Mutating a nanobody against a DUF3783 protein

Our target is a DUF3783 domain-containing protein from Eubacteriales: MKETILLFHIPDKEKLLKIEMALFPLHVRLKHVKEEEYHQPLGVLAGIKDAVPAEGTYTGSALPDTMVVFAFFDDNRLNQALAALKKSGAGPLPYKAVLTPTNQFWTAHECFTELKREHEAMTP

Our binder starts as this nanobody: EVQLVESGGGLVQPGRSLTLSCAASGFTVSTSSMGWYRQAPGKQRELVAAIANEKITYADSVKGRFTISRDNAKNSIYLQMNSLRPEDTALYYCAREYNRILRGPPIVWGQGTQVTVSS

A model of the two together, with the target as the first chain:
């Protein structure tokens, strides 16, 4: 599978450009997930073979903050991507996830909610 | 340290039921993403069922037959497996999943418990 990074809710165009510029040399697939697609399973958005799309269009709220999901990376490539983002000047990105066999079935909001819970549990 | 101990596997006839248990220590099950995975000989490990907060996920092949549950007082998860079929034969693993990027692996595995469904 092609290494893929899903980008959710980046309204600041300068921040988005810095992220794109930092990730460009890695030659990964970048997908800018539209709010219309927020009901889709993450696995569908990432392009998992035989993933089943949900019907309809999302009409709910935007995510509360930026989320980034990394799919099909090995550890070395993931570390390279994270280092590039750290050097990008885009600022902190506290909600970063890896695609897993479980969360591939979650929507963007379900994933974000769990990331926030994990973030708060790990922070003093 | 995180530990996951599975039990309840065995040899059963098709159509029968089993309950798998996973006792967790070193973390709180109620605030964690937990799951059951299985691996048949020569195949990739696959998700069977998961529970995270209020969301429960099942693989299509087990929907309606398997039920995942959580007992917060015992810090444990369970897998009730009904109407077992020979294709359910596998080594079953309890897992704790991390969705957030960490320095360690995103999934912590138990040792596994064997389920064999055969006539």
């Amino acid at each position: 599978m092609k290494e893929t990074i899903l980008l959710f809710h980046i309204p600041d165009k300068e921040k988005l450009l810095k992220i794109e510029m930092a990730l460009f040399p890695l030659h990964v697939r970048l997908k800018h997930v539209k709010e219309e697609e927020y009901h889709q399973p993450l696995g569908v958005l990432a392009g998992i073979k035989d993933a089943v799309p949900a019907e309809g269009t999302y009409t709910g709220s935007a995510l509360p903050d930026t989320m980034v999901v990394f799919a099909f990376f090995d550890d070395n490539r993931l570390n390279q991507a994270l280092a590039a983002l750290k050097k990008s000047g885009a600022g902190p990105l506290p909600y970063k996830a890896v695609l897993t066999p479980t969360n591939q079935f979650w929507t963007a909001h379900e994933c974000f909610t769990e990331l926030k819970r994990e973030h708060e549990a790990m922070t003093p | 340290e995180v530990q996951l101990v599975e039990s309840g596997g065995g040899l059963v006839q098709p159509g029968r039921s089993l309950t798998l248990s996973c006792a967790a220590s070193g973390f709180t099950v109620s605030t964690s993403s937990m799951g059951w995975y299985r691996q048949a000989p020569g195949k990739q490990r696959e998700l069977v069922a998961a529970i995270a907060n209020e969301k429960i996920t099942y693989a299509d092949s087990v929907k309606g037959r398997f039920t995942i549950s959580r007992d917060n007082a015992k810090n444990s998860i369970y897998l009730q497996m009904n109407s077992l079929r020979p294709e359910d034969t596998a080594l079953y693993y309890c897992a704790r999943e991390y969705n957030r990027i960490l320095r360690g692996p995103p999934i912590v595995w138990g040792q596994g418990t064997q389920v064999t469904v055969s006539s």

We number each chain sequentially, without an antibody scheme. The structures are predictions, and every effect comes from a computed assessment of the interface, not a measurement.

The site on the target has three parts: a strand from K96 to V98, beside hydrophobic F70, L78 and L82; a stretch from T100 to W106, offering hydroxyls and aromatic rings; and a helix carrying E110, E114, R117 and E118.

We begin in the binder's CDR3. Following E97D, the complex shows greatly impaired predicted binding. The glutamate hydrogen bonds to target T100 and T102, and with aspartate the binder cannot be placed reliably. Aspartate has the same charge but is one carbon shorter, so reach may matter here. We keep the starting design.

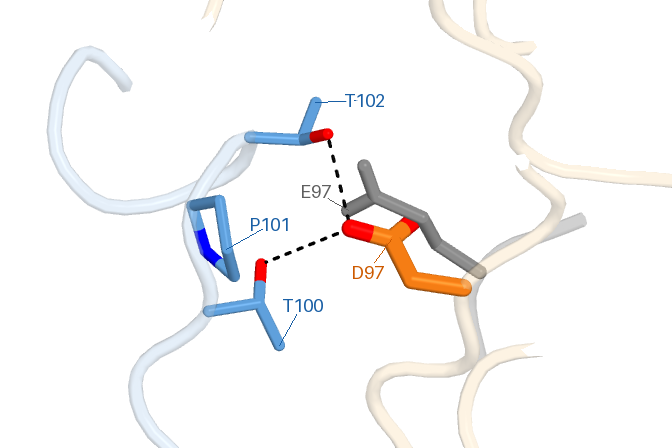
E97D near target T100, P101 and T102, with the old side chain gray, the new one orange and target residues blue. These views use one predicted model apiece and draw its polar contacts as dashes; the discussion ignores those that don't recur across predictions.

Next, the binder is altered by K55R in CDR2, and its modelled grip tightens. Both side chains lie against target W106 and form a salt bridge with target E110. Arginine's broad, flat tip may suit a ring and a carboxylate better, though the partners are unchanged and binder E97 loses its bond to target T100. This becomes the best design so far.

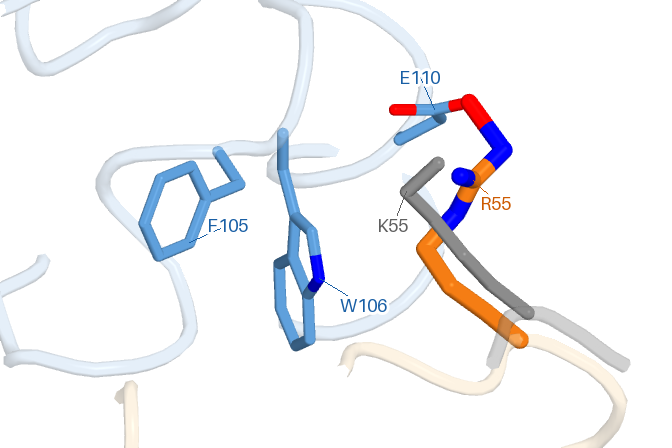
K55R beside target F105, W106 and E110.

In silico, R103V in CDR3 should lower affinity for the target. Neither residue makes a lasting contact, and binder R100 even gains a hydrogen bond to the backbone of target P94. The contacts don't explain this result, and R103 stays.

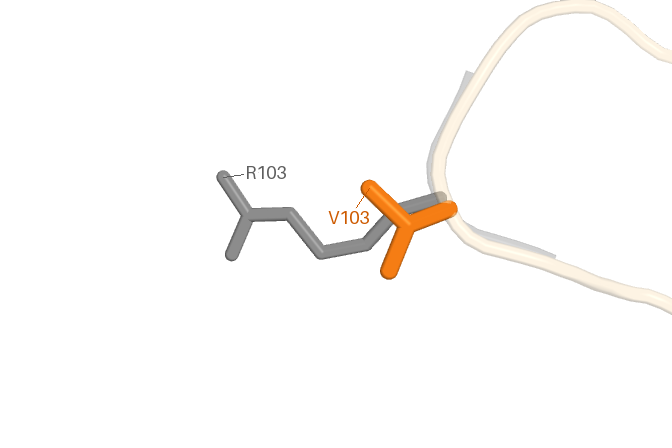
R103V, with no target residue near enough to draw.

Relative to the best design so far, S33I, A52V, I101V and P106K together seem to favor complex formation in the prediction. Binder K106 forms a salt bridge with target D75 and rests against V98, which proline only grazed. Binder V101 keeps the backbone hydrogen bond to target K96, and V52 keeps alanine's partners, target W106 and E114. Binder I33 gives up serine's hydrogen bond to target E114, but binder N53 gains one. Binder E54 now pairs with target R117, while approaching the like charge of E114. We can't credit any one mutation, and all four carry forward.

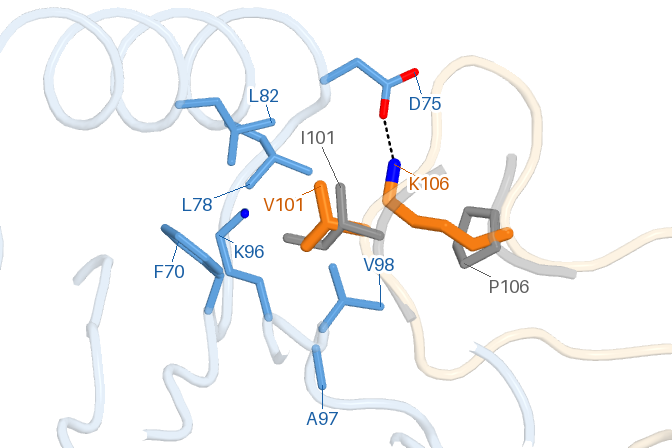
I101V and P106K among target F70, D75, L78, L82 and K96 to V98.

The variant with I33T, N53R, E97D and N99T shows reduced predicted binding. Binder R53 forms a salt bridge with target E114 but sits near the positive R117, which may offset the gain. Both threonines add packing. Notice that binder D97 still bonds to target T102, so aspartate can reach in this setting. The cause is unresolved, and we keep none of them.

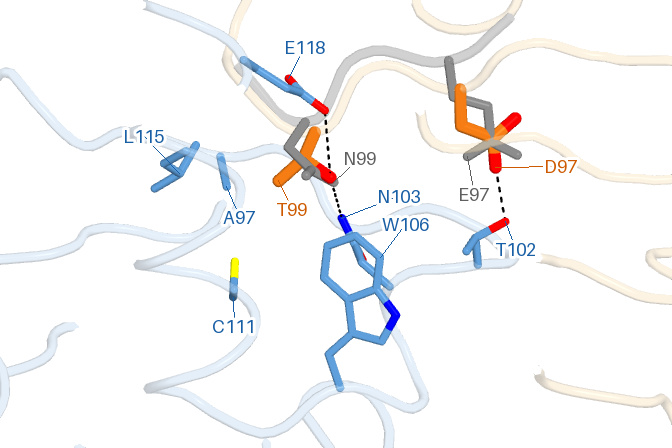
N99T and E97D with target T102, N103, W106, L115 and E118.

T57N, in CDR2, is likely a large setback. Like threonine, asparagine lies against target F105 and hydrogen bonds to W106. Nearby, however, binder L47 loses target T102, and binder V52 loses target E114. Perhaps threonine's compact, branched shape helps its neighbors sit properly. We keep T57.

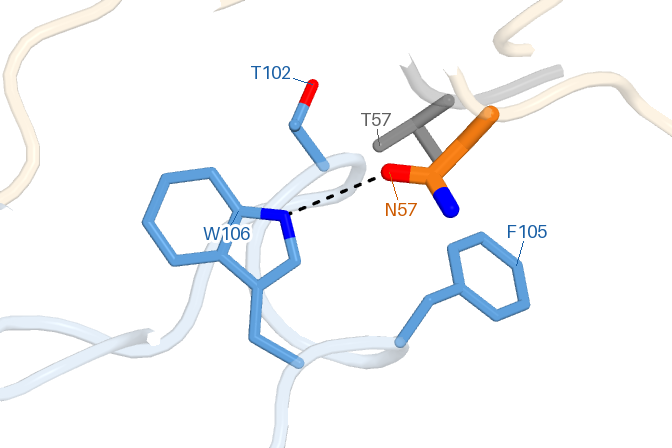
T57N beside target T102, F105 and W106.

Following T57E, Y98F, R100W and K106M, the complex shows greatly impaired binding in the prediction. Binder E57 lacks the hydrogen bond to target W106, and binder M106 cannot form the salt bridge to target D75. Binder W100 trades a hydrogen bond with target H119 for one to the backbone of P94. Any of these polar losses could contribute, and the set is dropped.

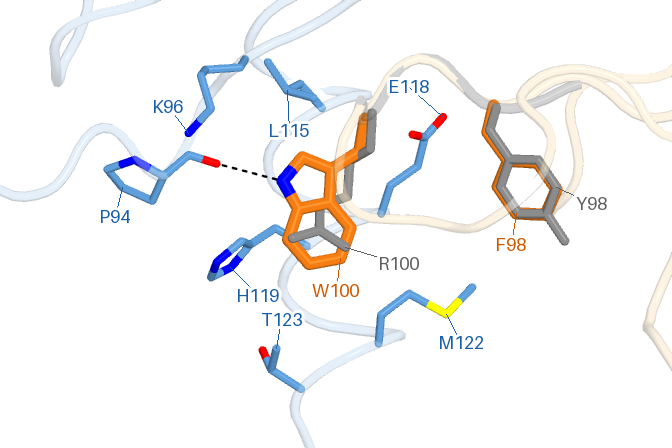
R100W and Y98F with target P94, L115, E118, H119 and M122.

Now the binder is altered by Y98R, and its modelled grip loosens sharply. This CDR3 tyrosine only brushes the target, as does arginine. But next door, binder N99 loses its backbone hydrogen bond to target E118, so the tyrosine may help shape the loop. It stays.

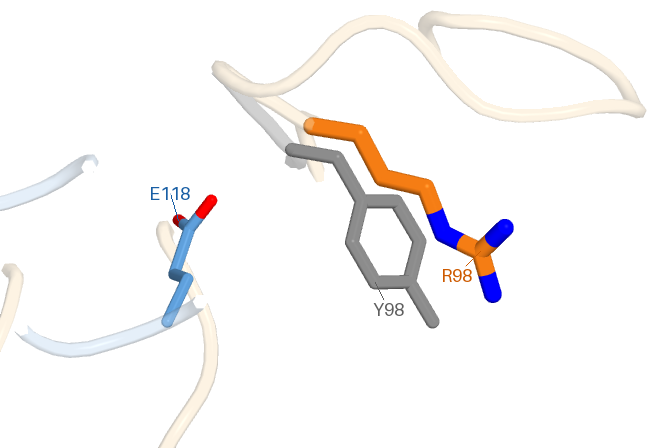
Y98R near target E118.

In silico, T57M should lower affinity substantially. Methionine touches target T102 and F105 but loses the hydrogen bond to W106. Meanwhile L47, in the binder's framework, loses both T102 and F105, suggesting that the longer side chain displaces its neighbor. Again we keep threonine.

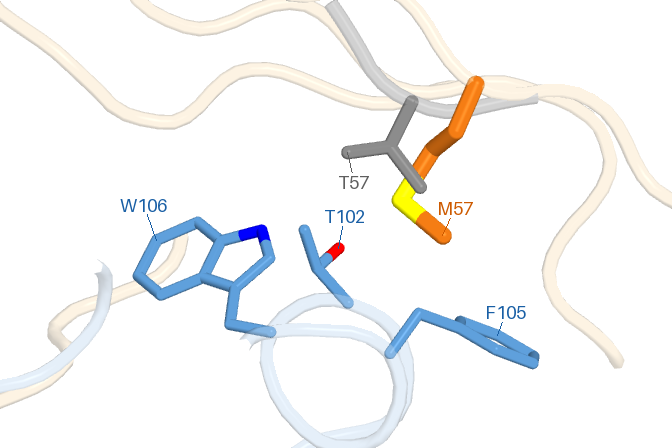
T57M beside target T102, F105 and W106.

Relative to the best design so far, I33S with N99T is predicted to disfavor complex formation. Serine regains its hydrogen bond to target E114, but binder N53 loses its own. Binder T99 nestles against target W106 and L115 while lacking asparagine's hydrogen bond to N103. Threonine kept that bond in the earlier combination, so this loss depends on context. Neither mutation is kept.

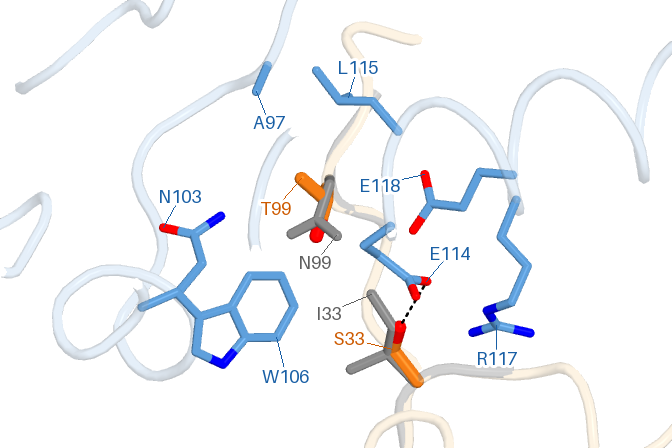
N99T and I33S with target N103, W106, E114, L115 and E118.

The variant with N53D, R55I, E97S and K106S shows greatly reduced predicted binding. No dependable arrangement of the complex emerges, so we can only say what is removed: the side chains that form salt bridges with target D75, E110 and E114, and the glutamate that bonds to target T102. We leave this set behind.

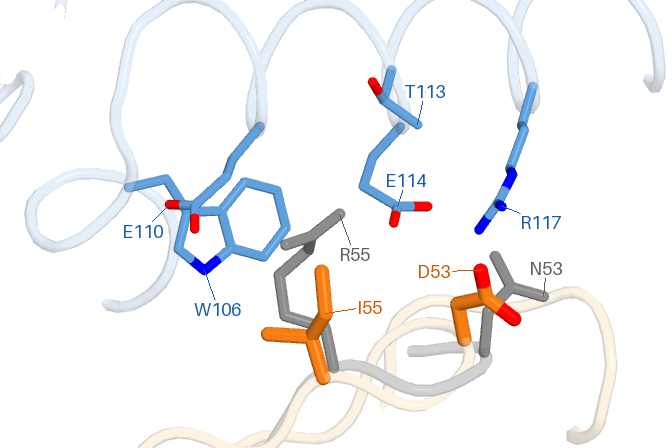
R55I and N53D laid onto the earlier design's pose, with target W106, E110, T113, E114 and R117.

N99F is likely a setback. The ring meets target A97, W106, E114 and L115, and the backbone pairing with V98 survives. But the hydrogen bond to target N103 goes, as do the backbone bonds from binder positions 99 and 100 to target E118. Extra packing apparently doesn't repay those losses, so N99 stays.

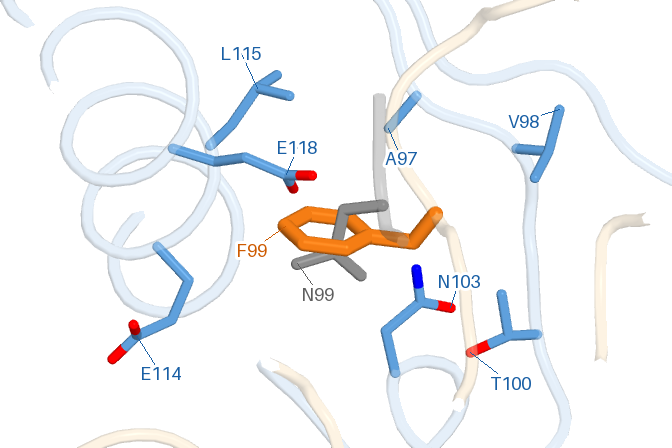
N99F among target A97, V98, N103, E114, L115 and E118.

Following V52L, R55L, T57Y and V101I, computed binding is greatly impaired. Binder L52 keeps valine's partners, and I101 adds contact with target L78. However, binder L55 cannot form the salt bridges to target E110 and E114, binder Y57 lacks the bond to target W106, and two backbone bonds to target E118 disappear. Trading polar contacts for bulk seems costly, and none of these carries forward.

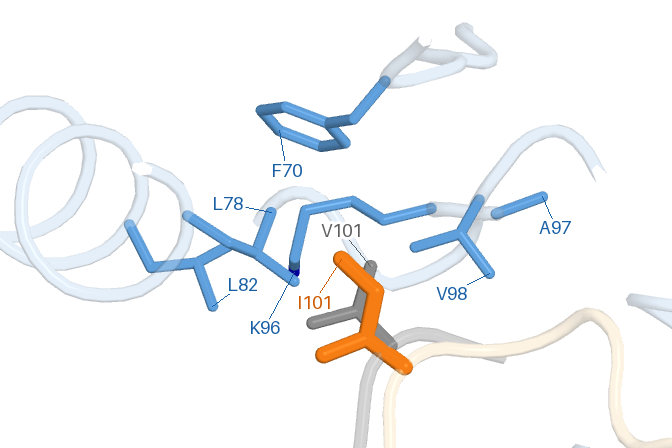
V101I among target F70, L78, L82 and K96 to V98.

The binder is altered by S32A and R100Y, and its predicted grip tightens. Position 32, in CDR1, makes no lasting contact either way. Binder Y100 lies along target L115, E118, H119 and M122 as arginine did, keeping the backbone bond to E118 and a hydrogen bond to H119. Binder V101 also picks up target L78. A ring with a polar tip may suit this helix face, though neither mutation is tested alone. Both join the best design so far.

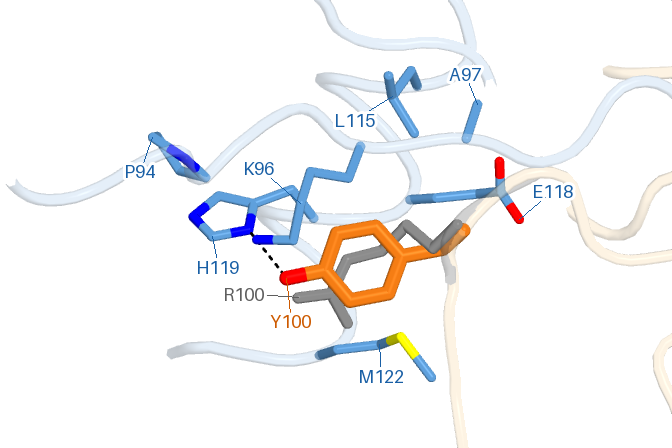
R100Y with target P94, L115, E118, H119 and M122.

In silico, V52Y, E54Y, T57Y and E97N together should lower affinity sharply. The binder finds no reliable placement, so there are no new contacts to read. Three large rings might crowd CDR2, and the glutamates that engage target R117 and T102 are both gone. The set is dropped.

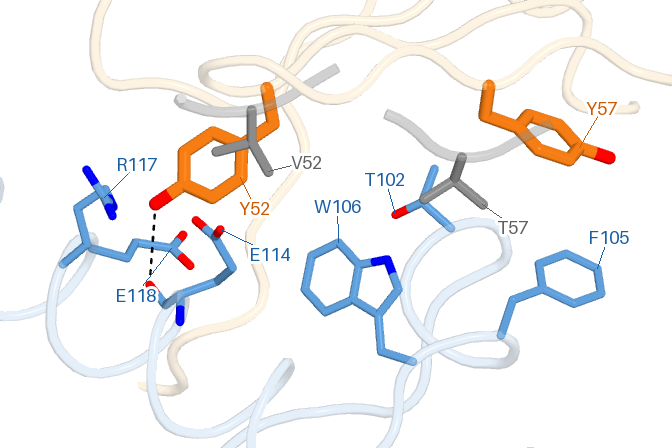
V52Y and T57Y with target T102, F105, W106, E114, R117 and E118.

The best design overall carries S32A, S33I, A52V, K55R, R100Y, I101V and P106K. It has a confidently modelled interface and is predicted to bind far better than the start: EVQLVESGGGLVQPGRSLTLSCAASGFTVSTAIMGWYRQAPGKQRELVAAIVNERITYADSVKGRFTISRDNAKNSIYLQMNSLRPEDTALYYCAREYNYVLRGPKIVWGQGTQVTVSS

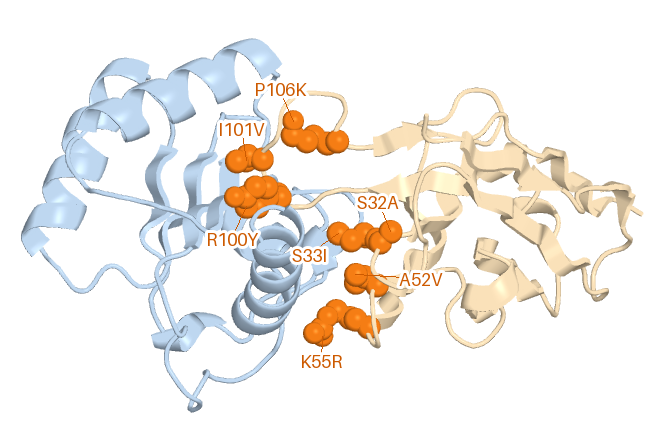
The final complex, with the target pale blue, the binder pale orange and side chains that differ from the start as orange spheres.

So what does this target want? In the binder's CDR3, the predictions favor backbone pairing with the target strand through positions 99 and 101, with asparagine at 99 for target N103 and a branched hydrophobic residue at 101 for target F70, L78 and L82. They favor glutamate at 97 for target T102, and accommodate tyrosine at 100 along the helix. Binder K106 rests on target V98, though its salt bridge is absent from the final structure.

In CDR2, they favor arginine at 55, facing target W106, E110 and E114, and threonine at 57, beside target F105 and W106. They argue against replacing binder T57 or E97, against exchanging hydrogen bonds and salt bridges for hydrophobic bulk, and against assuming that binder residues with little contact, such as Y98 and R103, are free to change.